The starting design is a 74-residue helical minibinder that lays its second helix across the target, with its third helix resting against the target's N-terminus. That target is KdsC, a 3-deoxy-D-manno-octulosonate 8-phosphate phosphatase from Pseudomonadota.

Target sequence: MQDILERASRTRLVIFDVDGVLTDGSLYLGDDGQEYKAFHSRDGHGIAMLRRTEVQIAVITGRRSQVVEHRMADLGVQHVYQGRRDKLPAFQELLQRLDMAAEHTAYVGDDVVDLPVMVRVGLAVAVQDAHPLVKRHAHWITASPGGRGAAREVCELLMEGHGILERTLADYTR

Starting binder: SKKDYDELSRKFKKNGITSFQAKLAIQYVKNQYENYGLSLKELRKLNKETLESFGSTSEELLEVFNKYMEKELQ

Along the binder's second helix, Phe20 and Gln21 meet the target around Glu160, Leu24 and Tyr28 lean on target Met1 and Trp140, and Gln27 and Asn31 hydrogen-bond to the backbone of target Ile141. From the third helix, Thr50, Ser53 and Phe54 gather around target Met1. All structures and binding changes here are a model's predictions for each variant, not measurements.

## Candidate 1: position 20

The binder substitution p.Phe20Arg is predicted to be deleterious relative to the start. The phenylalanine ring lies against target Glu156, Leu157, Glu160 and Leu165, whereas the arginine cannot be placed reliably. Despite the acids nearby, a charged side chain is probably a poor replacement for a ring covering two leucines.

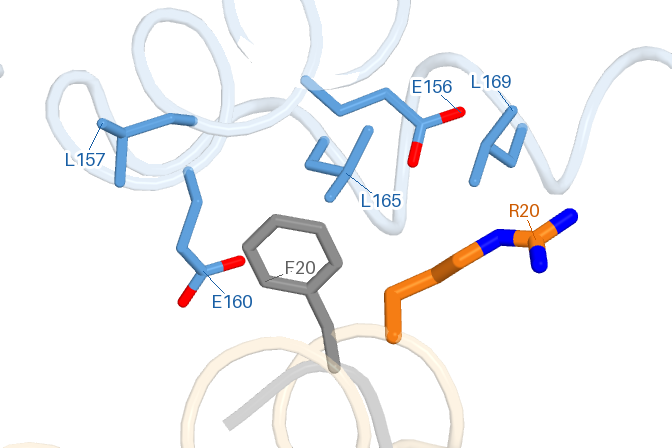
Binder p.Phe20Arg, with the old side chain in gray, the new one in orange, and target Glu156, Leu157, Glu160 and Leu165 in blue. Throughout, dashed lines are the polar contacts of just the one model drawn; a bond that most other predictions lack is treated as absent in the text.

## Candidate 2: position 50

In the third helix, p.Thr50Leu is computed to be unfavorable, so the starting design stays. Threonine touches target Met1. Leucine might seem a natural partner for methionine, but its modelled position is uncertain, and it may simply be too large here.

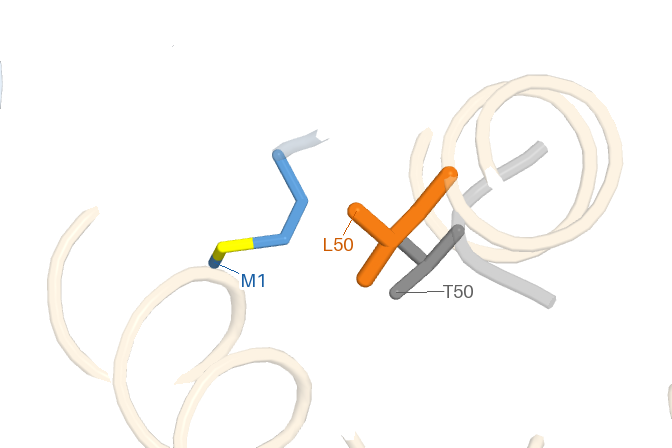
Binder p.Thr50Leu beside target Met1.

## Candidate 3: position 27

The substitution p.Gln27Asn is predicted to be beneficial and is carried forward. Asparagine, one carbon shorter, keeps the hydrogen bond to the target's Ile141 backbone and the contact with Ala143, but gives up target Trp140 and Glu153. Binder Leu24 also gains a contact with target Leu5, suggesting that the shorter amide lets the helix settle differently.

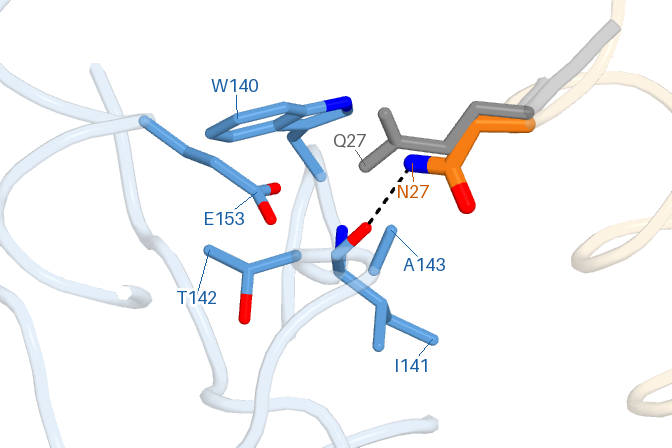
Binder p.Gln27Asn with target Trp140, Ile141, Ala143 and Glu153.

## Candidate 4: position 53

Against the best design so far, p.Ser53Asp is predicted to be neutral, and serine stays. Serine touches target Gln2, while aspartate touches both Met1 and Gln2 and hydrogen-bonds to their backbone. The cost of stripping water from a carboxylate may cancel what those bonds offer.

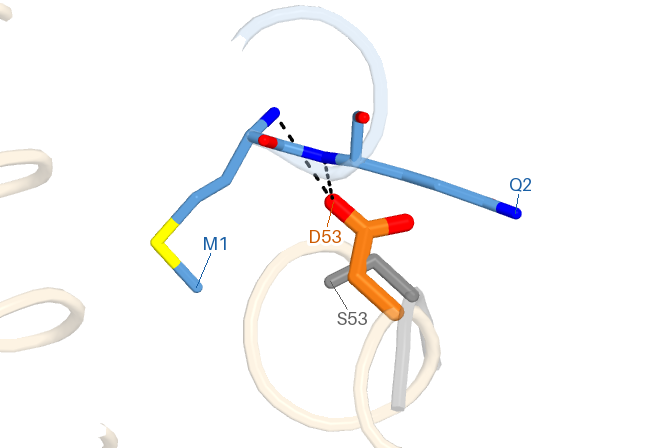
Binder p.Ser53Asp next to target Met1 and Gln2.

## Candidate 5: position 21

Next, p.Gln21Arg is computed to be favorable and joins the design. Glutamine's hydrogen bond to target Glu160 becomes a salt bridge, and the arginine also rests against that glutamate and target Leu5. A charged tip on a long hydrocarbon stem seems well matched to an acid with a nonpolar neighbor.

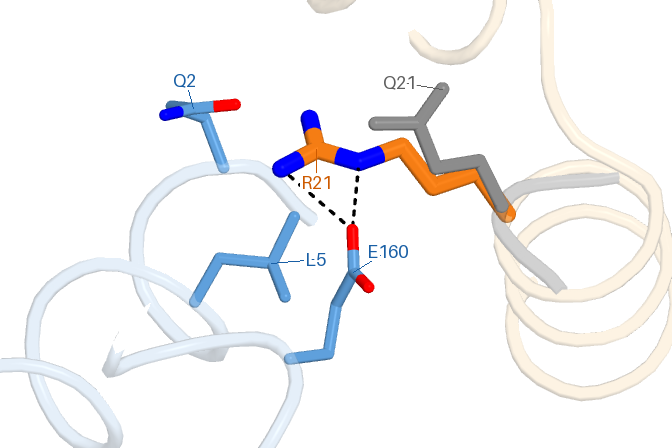
Binder p.Gln21Arg with target Gln2, Leu5 and Glu160.

## Candidate 6: position 36

The change p.Tyr36Glu is predicted to be neutral and is not kept. Tyrosine only grazes target Arg136, and glutamate finds no lasting partner despite its complementary charge. This spot on the second helix appears to lie outside the working interface.

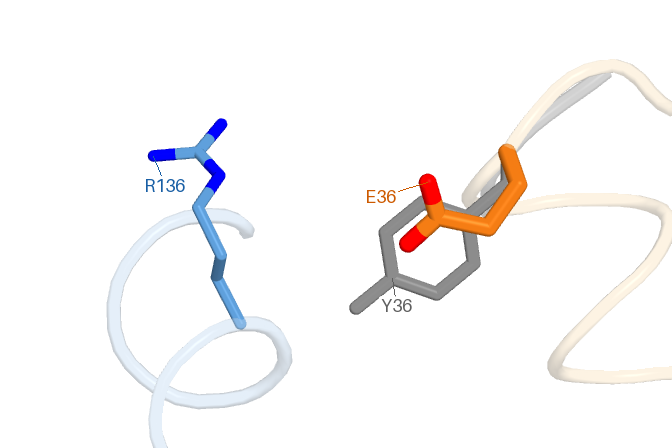
Binder p.Tyr36Glu near target Arg136.

## Candidate 7: positions 18 and 54

Together, p.Thr18Arg + p.Phe54Leu are predicted to be beneficial, and both are retained. In a binder loop, Thr18 hardly reaches target Glu166, but arginine forms salt bridges with both Glu160 and Glu166. Binder position 54 touches target Met1 before and after. The new charge pairs are a tempting explanation, though this candidate cannot separate the two substitutions.

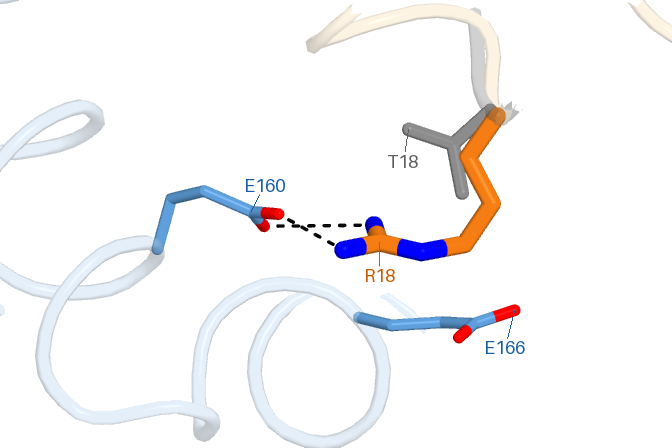
Binder p.Thr18Arg with target Glu160 and Glu166.

## Candidate 8: position 28

Back on the second helix, p.Tyr28Gln is computed to be unfavorable and is dropped. In the best design so far, tyrosine spans target Met1 and Ile4, while glutamine reaches only Ile4. The smaller, polar side chain probably covers too little of this hydrophobic patch.

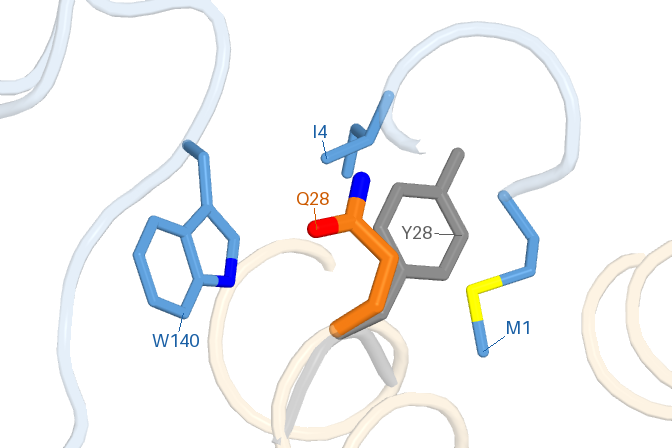
Binder p.Tyr28Gln among target Met1, Ile4 and Trp140.

## Candidate 9: position 54

Trimming a side chain with p.Leu54Ala is predicted to be neutral, so leucine remains. Alanine loses most of the contact with target Met1, but binder Ser53 now meets target Met1 and Gln2 and hydrogen-bonds to the latter's backbone. The neighbor may be making up the difference.

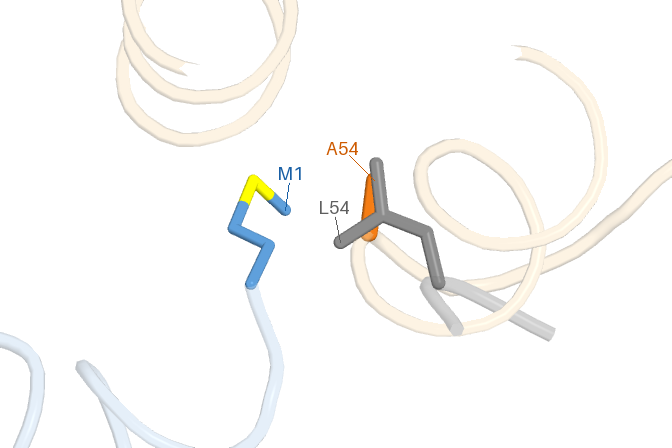
Binder p.Leu54Ala beside target Met1.

## Candidate 10: positions 18 and 27

The pair p.Arg18Lys + p.Asn27Asp is predicted to be deleterious, and neither is adopted. Lysine keeps the salt bridge to target Glu166 but loses the one to Glu160. Aspartate loses the hydrogen bond to the target's Ile141 backbone and only brushes Ala143. Lysine lacks arginine's broad, forked tip and aspartate lacks asparagine's hydrogen-bond donor, so either or both could be responsible.

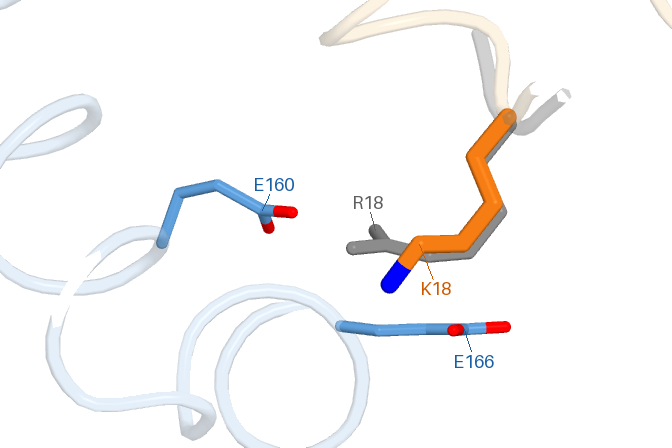
Binder p.Arg18Lys with target Glu160 and Glu166.

## Candidate 11: position 35

Far along the second helix, p.Asn35Leu is computed to be favorable, giving a new best design so far. The binder's backbone hydrogen bond to target Arg136 survives, and leucine adds packing against target Lys135 and Ile141. The isoleucine and the lysine's carbon chain likely offer a nonpolar ledge that asparagine leaves unused.

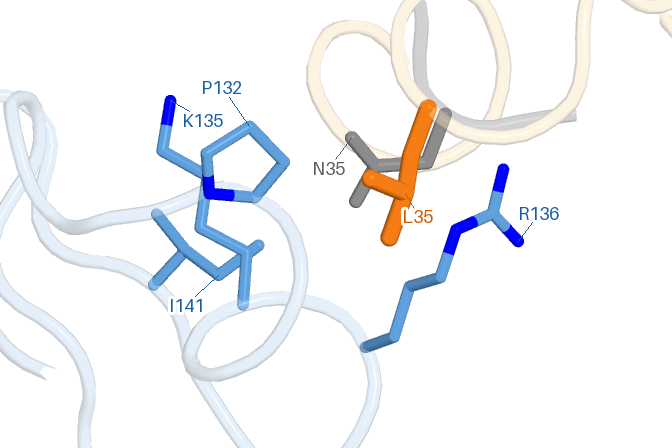
Binder p.Asn35Leu with target Pro132, Lys135, Arg136 and Ile141.

## Candidate 12: position 50

The substitution p.Thr50Glu is predicted to be deleterious and is set aside. Glutamate touches target Met1, as threonine does, and even adds a hydrogen bond to its backbone. The contacts do not explain the result.

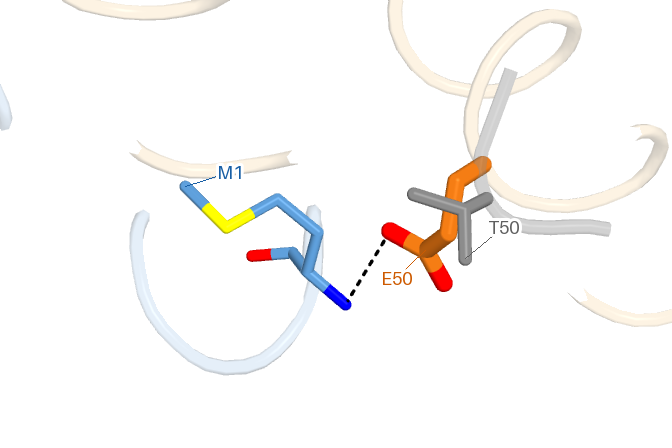
Binder p.Thr50Glu next to target Met1.

## Candidate 13: position 50

At the same site, p.Thr50His is computed to be unfavorable, and threonine stays. Histidine also rests on target Met1, so no lost contact accounts for this. Leucine, glutamate and histidine differ in chemistry but are all larger than threonine, which hints at limited room.

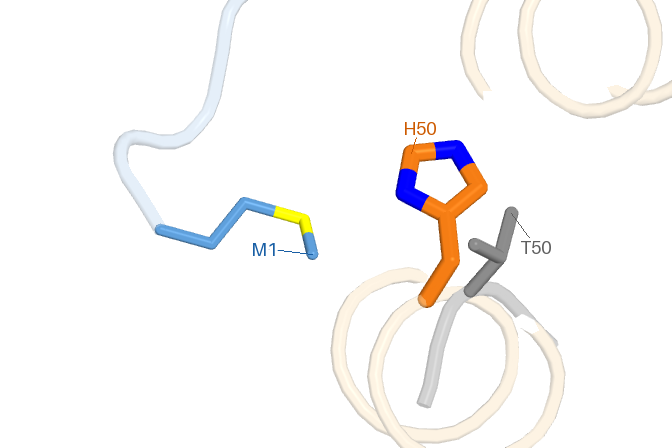
Binder p.Thr50His next to target Met1.

## Candidate 14: position 35

Introducing an acid with p.Leu35Glu is predicted to be deleterious, so leucine is kept. Glutamate forms a salt bridge with target Arg136, but the backbone hydrogen bond to that residue goes, along with the packing against target Lys135 and Ile141. One charge pair apparently cannot repay those losses.

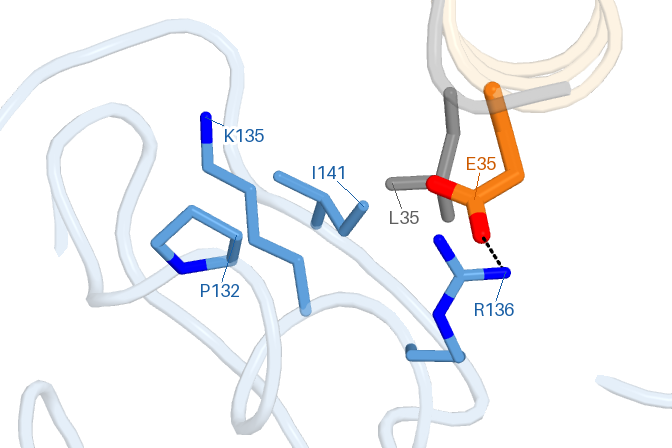
Binder p.Leu35Glu with target Pro132, Lys135, Arg136 and Ile141.

## Candidate 15: position 28

The exchange p.Tyr28Arg is predicted to be neutral, leaving tyrosine in place. Arginine holds on to target Met1 and trades Ile4 for Trp140. Elsewhere, binder Asn27 gains target Trp140 and binder Ser53 gains target Met1, while binder Leu24 and Thr50 lose target Leu5 and Met1, respectively. These shifts seem to balance, and arginine's longer reach may be why it is tolerated where glutamine is not.

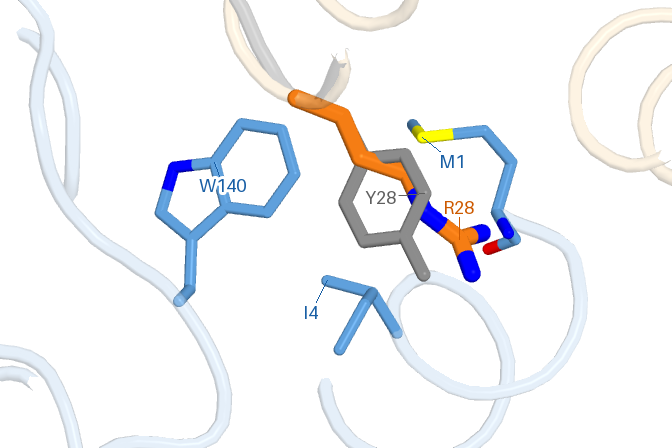
Binder p.Tyr28Arg among target Met1, Ile4 and Trp140.

## Candidate 16: position 20

The substitution p.Phe20Lys is computed to be strongly unfavorable and is rejected. Lysine makes a salt bridge with target Glu156 and still touches Leu165, but loses the ring's contacts with target Leu157 and Glu160. Binder Leu24 and Tyr28 also part from target Leu5 and Ile4, although binder Asn27 and Tyr28 pick up target Trp140. As with arginine here, charge seems unable to stand in for a broad nonpolar face.

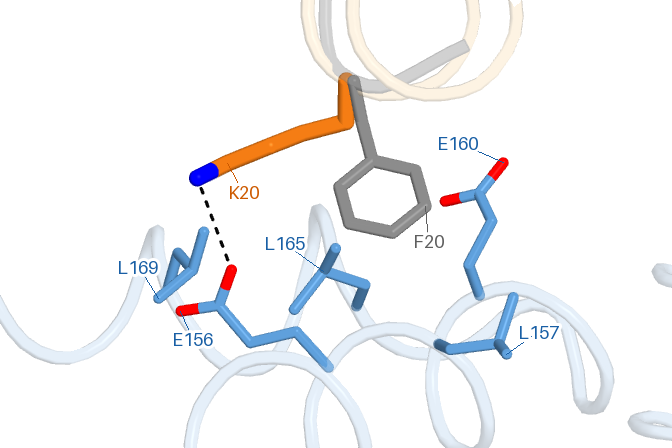
Binder p.Phe20Lys with target Glu156, Leu157, Glu160 and Leu165.

## Candidate 17: positions 20 and 28

In combination, p.Phe20Tyr + p.Tyr28Leu are predicted to be deleterious, and both are discarded. Tyrosine at 20 keeps most of phenylalanine's partners but replaces packing against target Leu157 with a hydrogen bond to its backbone. Leucine at 28 retains target Met1 and loses Ile4, and binder Leu24 loses target Leu5 and Leu157. Thinner hydrophobic packing is a plausible cause, but it cannot be pinned on either substitution.

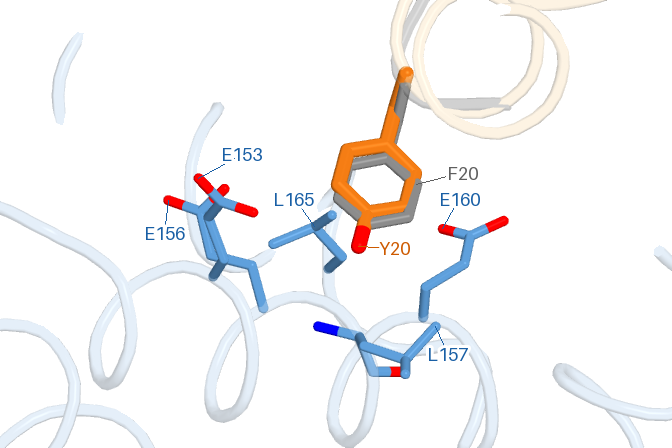
Binder p.Phe20Tyr with target Glu156, Leu157, Glu160 and Leu165.

## Candidate 18: position 35

Adding a ring with p.Leu35Tyr is computed to be unfavorable, and leucine stays. Tyrosine lies against target Arg136 and hydrogen-bonds to it, but leaves target Lys135 and Ile141. Asparagine, glutamate and tyrosine all engage that arginine, so leucine's advantage probably comes from fitting the ledge beside it.

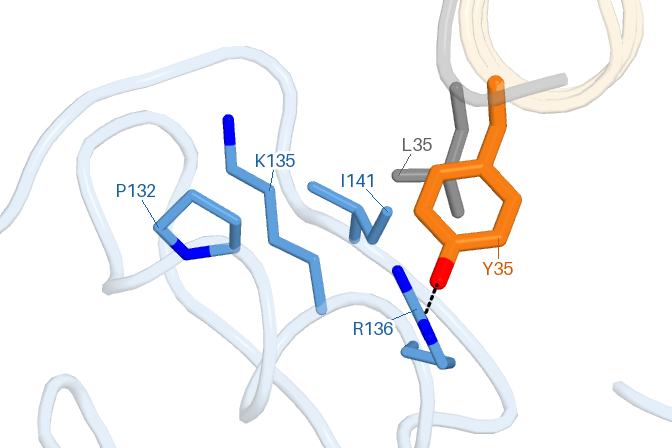
Binder p.Leu35Tyr with target Pro132, Lys135, Arg136 and Ile141.

## The resulting design

The best design overall is candidate 11, which carries p.Thr18Arg + p.Gln21Arg + p.Gln27Asn + p.Asn35Leu + p.Phe54Leu. It is computed to be far more favorable than the start, and its interface is predicted with confidence.

Final binder: SKKDYDELSRKFKKNGIRSFRAKLAINYVKNQYELYGLSLKELRKLNKETLESLGSTSEELLEVFNKYMEKELQ

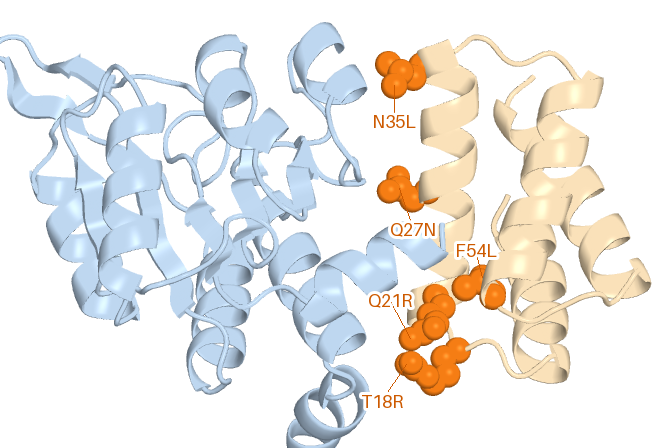
The final complex, with the target in pale blue, the binder in pale orange, and side chains that differ from the start as orange spheres.

## What KdsC wants from a binder

The predictions favor a second helix with a hydrophobic face. Binder Phe20 covers target Leu157 and Leu165, and binder Leu35 fits against target Lys135 and Ile141. Between them, position 28 does best with a large side chain that reaches target Met1, either tyrosine or arginine. Binder Leu24 touches target Met1, Leu5, Trp140 and Leu157, though no candidate varies it.

Around that face, the favored polar groups are a short amide at 27, bonding to the target's Ile141 backbone alongside binder Asn31, and an arginine at 21 for target Glu160. Binder Arg18 pairs with target Glu160 and Glu166, but its support comes only from double substitutions. Position 50 is best left as a compact threonine, while 36, 53 and 54 tolerate the changes tried.

The predictions argue against a positive charge at 20, glutamine at 28, glutamate or tyrosine at 35, and larger side chains at 50. They also discourage giving up nonpolar packing in exchange for a new hydrogen bond or salt bridge.